# Shaping a helical minibinder against a DUF4132 protein

A helical tyrosine on the target, touched by both helices of the starting minibinder, is the landmark of this site. The target is a DUF4132 domain-containing protein from Oscillospiraceae, and the sequence shown may be a single domain of it. All structures here were predicted, and the binding outcomes were computed from them rather than measured.

Target sequence: MRIREDRRPTLASWPKRMYEWSEVPTLFQPALTVWHAAGMPPGNITFIPRIHQYSGAPEYATAWFGKEVCLQRLADGKLDVWRIRPGDVAQIGYAIQLLKCTVTVWLKDGTQTSFSYNKTKEDQLYPILSLLLGQPADRQPPLQHPDTPALAQLQKESYAMHYTALLAYRFGTQILDHLFLRGKNRNLLYLLQRRPDPECFCAITDAGPVCIINDYYGTAALYVPKAYPCSLQVKPLPHGTHSGLYLHTLTDEESLYFRLLPGQEALASAFTSRWFSQH

Starting binder: MEERRLIESLESTINLLERQVRSAQEHVKEVGGNVSLRDARFILLHLSATASYIVIILEELIKEREKK

Here is the predicted structure of the unmutated complex.
Amino acid sequence: MRIREDRRPTLASWPKRMYEWSEVPTLFQPALTVWHAAGMPPGNITFIPRIHQYSGAPEYATAWFGKEVCLQRLADGKLDVWRIRPGDVAQIGYAIQLLKCTVTVWLKDGTQTSFSYNKTKEDQLYPILSLLLGQPADRQPPLQHPDTPALAQLQKESYAMHYTALLAYRFGTQILDHLFLRGKNRNLLYLLQRRPDPECFCAITDAGPVCIINDYYGTAALYVPKAYPCSLQVKPLPHGTHSGLYLHTLTDEESLYFRLLPGQEALASAFTSRWFSQH
Amino acid sequence: MEERRLIESLESTINLLERQVRSAQEHVKEVGGNVSLRDARFILLHLSATASYIVIILEELIKEREKK
Repeated sequence: MRIREDRRPTLASWPKRMYEWSEVPTLFQPALTVWHAAGMPPGNITFIPRIHQYSGAPEYATAWFGKEVCLQRLADGKLDVWRIRPGDVAQIGYAIQLLKCTVTVWLKDGTQTSFSYNKTKEDQLYPILSLLLGQPADRQPPLQHPDTPALAQLQKESYAMHYTALLAYRFGTQILDHLFLRGKNRNLLYLLQRRPDPECFCAITDAGPVCIINDYYGTAALYVPKAYPCSLQVKPLPHGTHSGLYLHTLTDEESLYFRLLPGQEALASAFTSRWFSQH
Repeated sequence: MEERRLIESLESTINLLERQVRSAQEHVKEVGGNVSLRDARFILLHLSATASYIVIILEELIKEREKK
């Protein structure tokens, strides 16, 4: 008997909302049977196929019921299951490489998991993302900046970061204070190719801090719930004359890092002082 | 059932494209048409990527309907 090649289309990593229980891949069903028996709609379940047609790449099932999230990861024949309740989350990472999104969940018990998907179908995952960020499952993030002047100057300075700063509104409803910095590429190839310099946006929101970095590789955002201890620090580099802006949490001593240019240390330090006074 | 999912995917991707265009239009107004090369490249890269996925979805939808 010949083994059939997996020739699924390039859309294989797209989240697929389930219409019926029978559509849930068999290996993912056991972790969800209690919720299924309790009346969880199939539409609360989203299957994320592996990204590549031929690879050991992981595939996922995400589900929610009430306020609880179940994340499942199948890779190399091993199934891992996480059950995440309100308050279990220490921090959320969200990374974008153009239209590929990766969500990383750090739990307060020191464990972590991640899942990746195509951003064009991200709306299939909004209940999961909202619950992981400590928001109601029916929360809809704004599609445009709320009508506030707080970020009007950012729009003029950087369209890219102004657009990306919408990610903060998935978490908080207000940006209370922020820091924007534009760095400098250090890679000679990027300088010769005139690629855009990296940018950093750190915000204090009503739900907790959000730090966002845009660079050539993409976007990385970190969300820390208001009650979870973290610090934002300006520290000198061990072997150089430069400083960096660091975000530390109890679960990760270097959750985010941004290299500061000369003259940016004072601005960053002033912001870290405001950060402490508001946390 | 695959056709239904492809239609939902098409709607989601078109909605993303519309949001990207509206955001870019707002920026052009804010800077009085004086858009930097940095920001123009960002805008065009994202619009192009999203539009390419619309084509892929439409091709898959056509294939799915031809099975019938």

Every substitution was made in the binder, on the current lead at the time.

## 1. R5→Y/L16→Y

In the R5→Y/L16→Y variant, the binder's predicted hold on the target was stronger than the starting design's. R5 had lain against target K16 and Y19, hydrogen-bonded to the R17 backbone and formed a salt bridge with E23. Y5 instead rested on target W14 and K16 and bonded to the W14 backbone. Y16 kept the leucine's contact with target T120 and also reached L99 and K119.

The broad rings plausibly buried more surface, though neither was tried alone. This variant became the current lead.

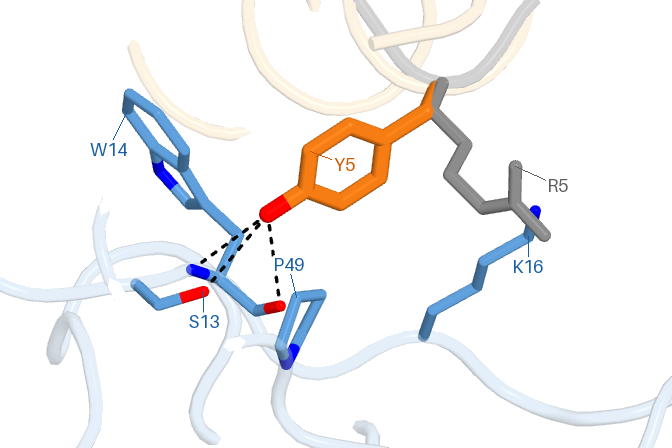
R5→Y beside target W14, K16 and P49, with the old binder laid onto the new pose (old side chain gray, new one orange, target residues blue). Dashes in these pictures mark polar contacts in a single prediction; the text counts only contacts that most of the models share.

## 2. A24→Y/L45→V

Following A24→Y/L45→V, the binder was predicted to bind far less tightly than the current lead. A24 had only grazed target Y159, as had L45 target L98. The variant could not be placed reliably, leaving no new contacts to read. Tyrosine may have crowded target Y159, or valine, a poorer helix former, may have unsettled the binder's second helix.

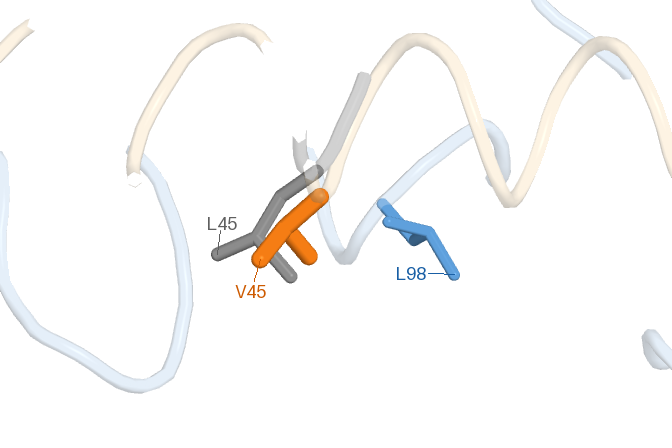
L45→V near target L98.

## 3. S12→A/E30→L

If tested, S12→A/E30→L would be expected to come out ahead of the current lead. A12 sat against target K121 just as serine had, while L30 kept the glutamate's contact with target Q155 and added K156. The backbone of binder A24 also gained a hydrogen bond to target Y159.

Leucine may suit the aliphatic stem of that lysine, and alanine favors a helix, so either could have helped. Both were carried forward.

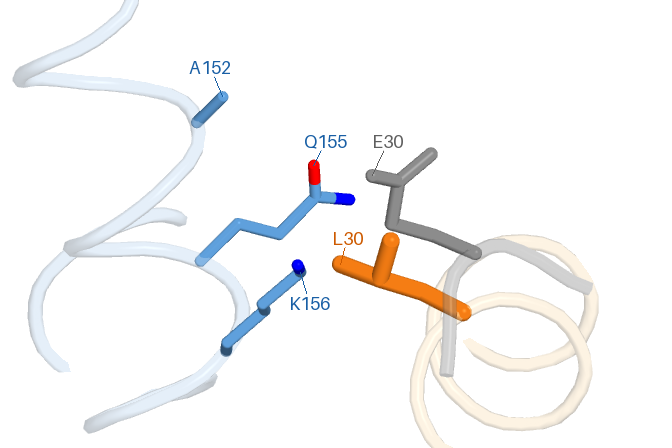
E30→L alongside target A152, Q155 and K156.

## 4. E2→Y/Y53→W

With E2→Y/Y53→W in place, the binder underperformed the current lead in the prediction. Position 2 exchanged a faint contact with target K16 for one with D6. W53 still met target W14 and L99 but touched T10 instead of P9. Elsewhere, binder R4 and E8 both let go of target Y19. The larger rings may have shifted this end of the binder, although the blame could not be divided.

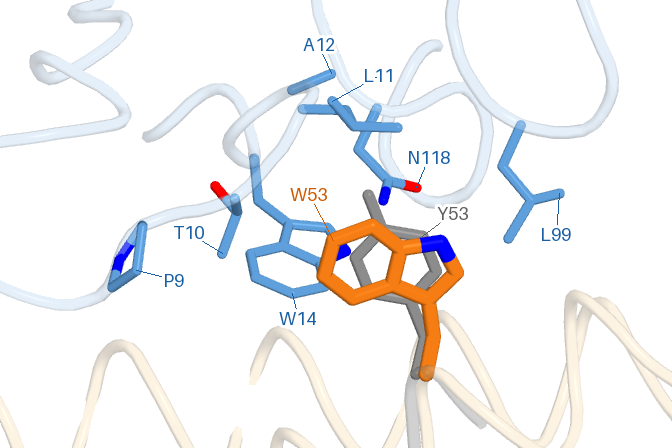
Y53→W among target P9, T10, W14, L99 and N118.

## 5. D39→F/I43→M

For D39→F/I43→M, the computed verdict on binding was much worse than for the current lead. D39 had nestled against target S158 and Y159 and hydrogen-bonded to the backbone of Y159 and A160, while I43 leaned on the same tyrosine. No trustworthy pose emerged for the variant. Phenylalanine's side chain cannot make those bonds, a likely cost, but methionine may have contributed too.

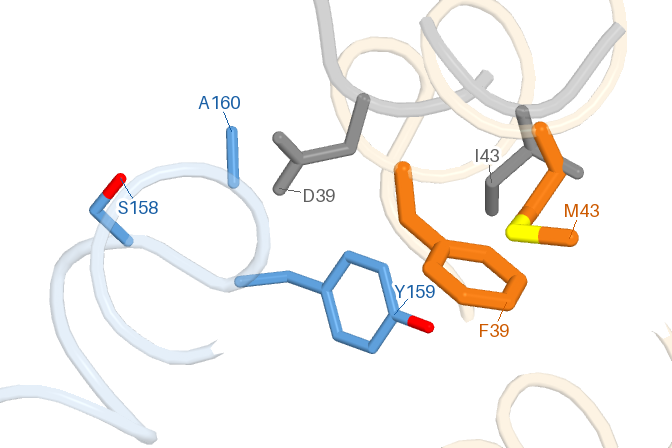
D39→F/I43→M next to target S158, Y159 and A160.

## 6. A12→Y/Q20→W

For the A12→Y/Q20→W variant, the modelled interface bound far worse than the current lead's. Y12 spread beyond target K121 to T120 and D123, and W20 pressed on target Y159 and Y163, which glutamine had only brushed.

However, binder T13 lost its hydrogen bond to target T120, and binder Y16 came away from target L99 and K119. The added bulk apparently made new contacts at the expense of better ones.

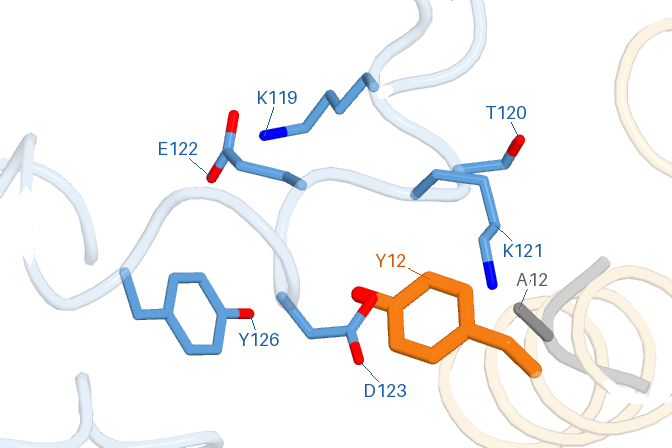
A12→Y facing target T120, K121 and D123.

## 7. D39→G/A49→V

In the D39→G/A49→V variant, the predicted hold was far weaker than the current lead's, with no dependable binding pose. Glycine removed the side chain that had bonded to the backbone of target Y159 and A160. Valine added a branched group where alanine already touched target L98. Both residues also favor helices less than those they replaced, so either could have done the damage.

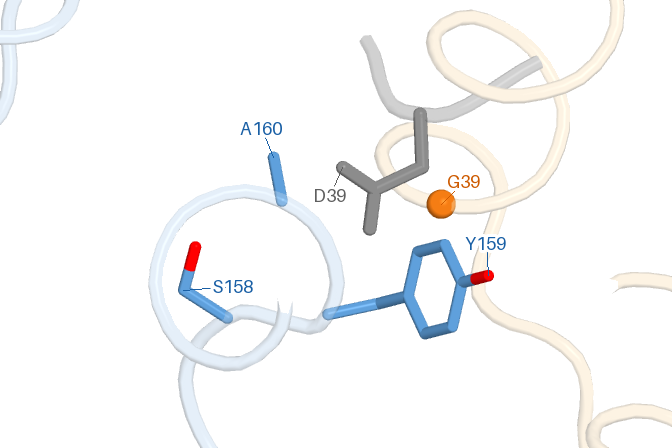
D39→G by target S158, Y159 and A160.

## 8. M1→R/L45→F

Following M1→R/L45→F, binding was expected to be much less tight than in the current lead. Position 1 had no consistent target contact before or after. F45 engaged target L98 and Y216, whereas leucine had scarcely reached L98. Yet the binder's first helix lost its R4 and E8 contacts with target Y19 and its T13 bond to target T120. Perhaps extra bulk on one helix levered the other out of position.

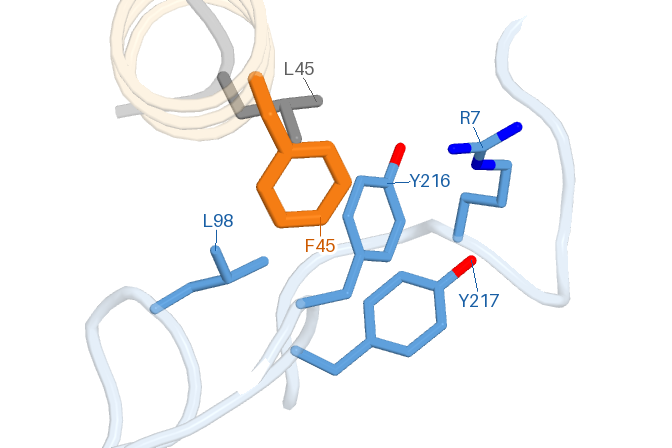
L45→F with target R7, L98, Y216 and Y217.

## 9. R38→E/Y53→F

In a test, R38→E/Y53→F would be predicted to fall behind the current lead. R38 had touched target P196, bonded to the D197 backbone and paired with E199, despite the nearby positive charge of target R182. E38 found no lasting partner. F53 preserved the tyrosine's contacts with target P9, W14 and L99. That made the charge reversal the likelier culprit, although it was not isolated.

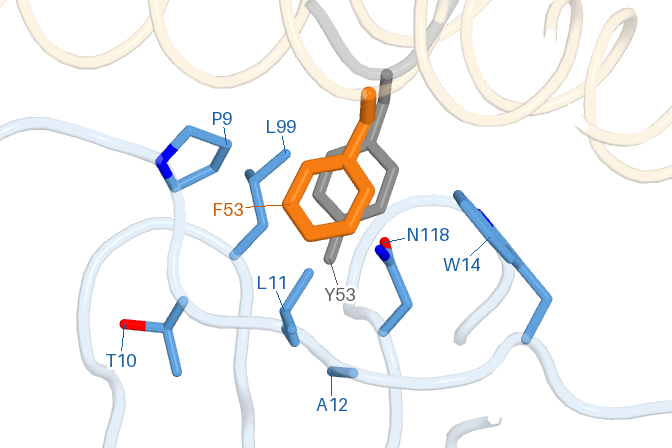
Y53→F near target P9, W14, L99 and N118.

## 10. E2→D/A49→G

With E2→D/A49→G in place, the modelled binder underperformed the current lead by a wide margin. D2 lost the glutamate's slight contact with target K16, and G49 hardly reached target L98, on which alanine had rested. The contacts with target Y19 and the hydrogen bond to target T120 also disappeared. Glycine could have left a gap and loosened the helix, though a role for D2 could not be excluded.

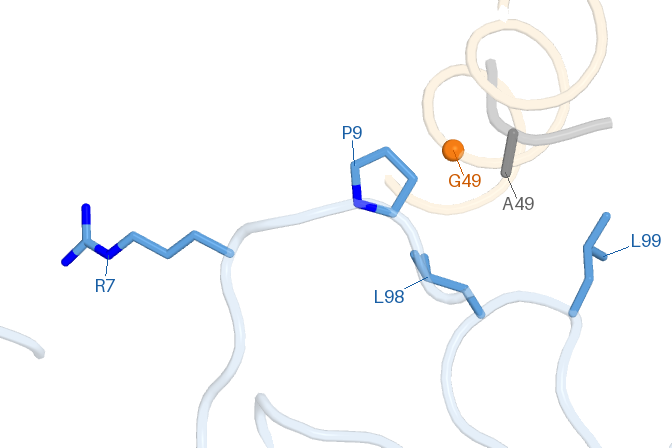
A49→G opposite target L98 and L99.

## 11. R41→Y/E60→L

The computed verdict on R41→Y/E60→L was that binding held about steady. Y41 reproduced the arginine's packing and hydrogen bond with target Y216 and added P196. L60 reached target H52, where glutamate had made no regular contact. Meanwhile, binder A24 lost its bond to target Y159, and binder L30 left target K156. Gains and losses may have cancelled, and the current lead was retained.

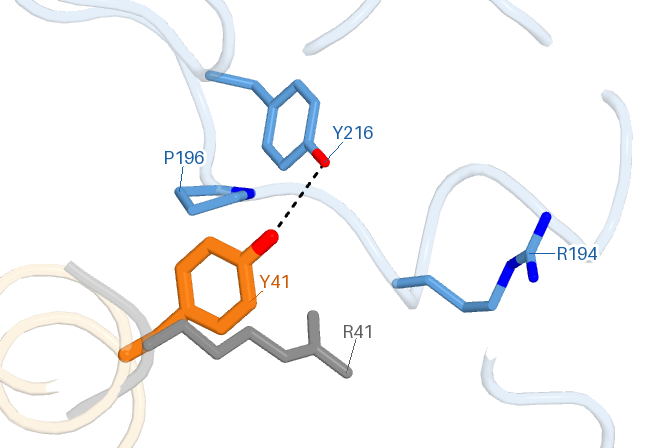
R41→Y beside target R194, P196 and Y216.

## 12. A24→P/Y53→N

For the A24→P/Y53→N variant, the interface was predicted to bind better than the current lead's. P24 lay against target Y159, replacing the alanine's backbone hydrogen bond. N53 gave up target P9, stayed on W14 and L99, and gained a hydrogen bond to N118.

Proline often strains a helix, but its ring packs well on aromatics, and the short amide of asparagine may have suited its new polar partner. The credit belonged to the pair, and this variant became the current lead.

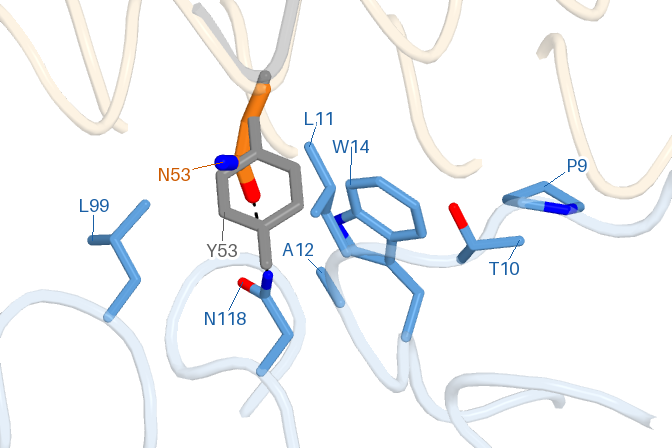
Y53→N amid target P9, W14, L99 and N118.

## 13. E26→H/N53→Y

In the E26→H/N53→Y variant, the computed hold was much weaker than the current lead's, and the pose was uncertain. E26 had only skimmed target Q155, while N53 had supplied the bond to target N118. Losing that bond may have hurt, but earlier leads had accommodated Y53. Histidine, or tyrosine combined with binder P24, could therefore have mattered; the contacts did not explain so large a drop.

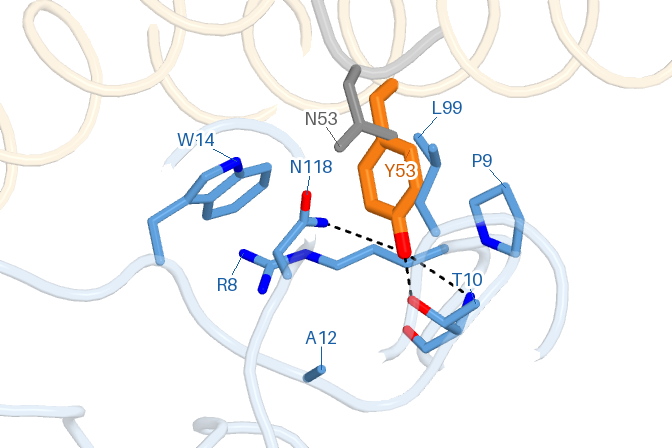
N53→Y with target W14, L99 and N118.

## 14. E8→W/D39→Q

Following E8→W/D39→Q, the binder was predicted to bind far less tightly than the current lead, and no convincing complex formed. E8 had touched and hydrogen-bonded to target Y19, an arrangement that bulky tryptophan was unlikely to copy. Glutamine is longer than aspartate and uncharged, so it may have fitted the backbone of target Y159 and A160 poorly. The two effects could not be separated.

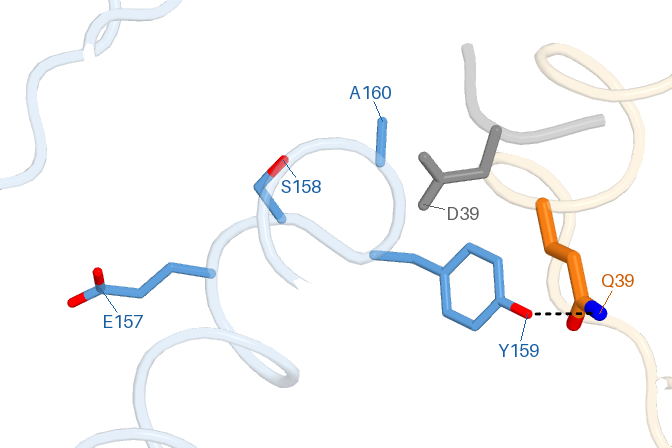
D39→Q near target E157, S158, Y159 and A160.

## 15. Y5→I/E26→S

If tested, Y5→I/E26→S would be expected to trail the current lead by a long way. The variant had no reliable placement. Isoleucine lacks both the ring that had covered target W14 and K16 and the hydroxyl available to the W14 backbone. Still, E26 had now been replaced in two poor variants, so it may have mattered more than its faint contact with target Q155 suggested.

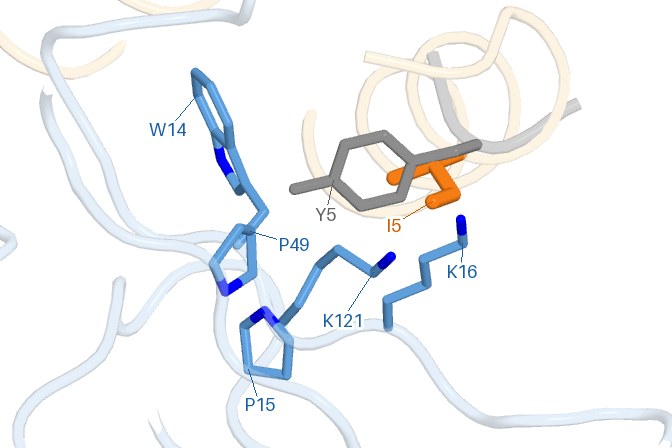
Y5→I by target W14, P15 and K16, with the variant laid onto the earlier design's pose.

## The overall best design

The trial 12 variant ranked highest, with predicted binding far better than the starting design's. It carried R5→Y/S12→A/L16→Y/A24→P/E30→L/Y53→N.

Final binder: MEERYLIESLEATINYLERQVRSPQEHVKLVGGNVSLRDARFILLHLSATASNIVIILEELIKEREKK

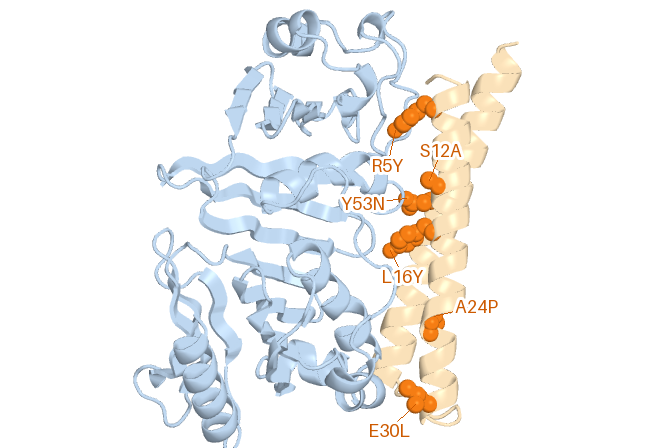
The whole final complex, with the target pale blue, the binder pale orange and the side chains that differ from the start as orange spheres.

## What this target wants from a binder

Because substitutions came in pairs, preferences at single positions are inferences. Around target Y159, the predictions favored close packing by binder P24, H27, F42 and I43, with binder D39 bonding to the target backbone. Every variant that replaced this aspartate fared far worse. Nearby, they favored leucine at binder position 30 against target Q155 and K156, and arginine at 38 opposite target E199.

Around target W14, L99 and T120, the predictions favored tyrosines at binder positions 5 and 16, small alanines at 12 and 49, and asparagine at 53 to reach target N118. The best design also kept the hydrogen bonds from binder E8 to target Y19 and from binder T13 to target T120. Binder positions 41 and 60 tolerated the changes tried.

The predictions disfavored variants with large aromatics at binder positions 8, 12, 20, 24 or 45, glycine or valine at 49, a negative charge at 38, or a replacement for E26. Above all, they argued against adding bulk that gains local contacts while disturbing existing hydrogen bonds along the binder's first helix.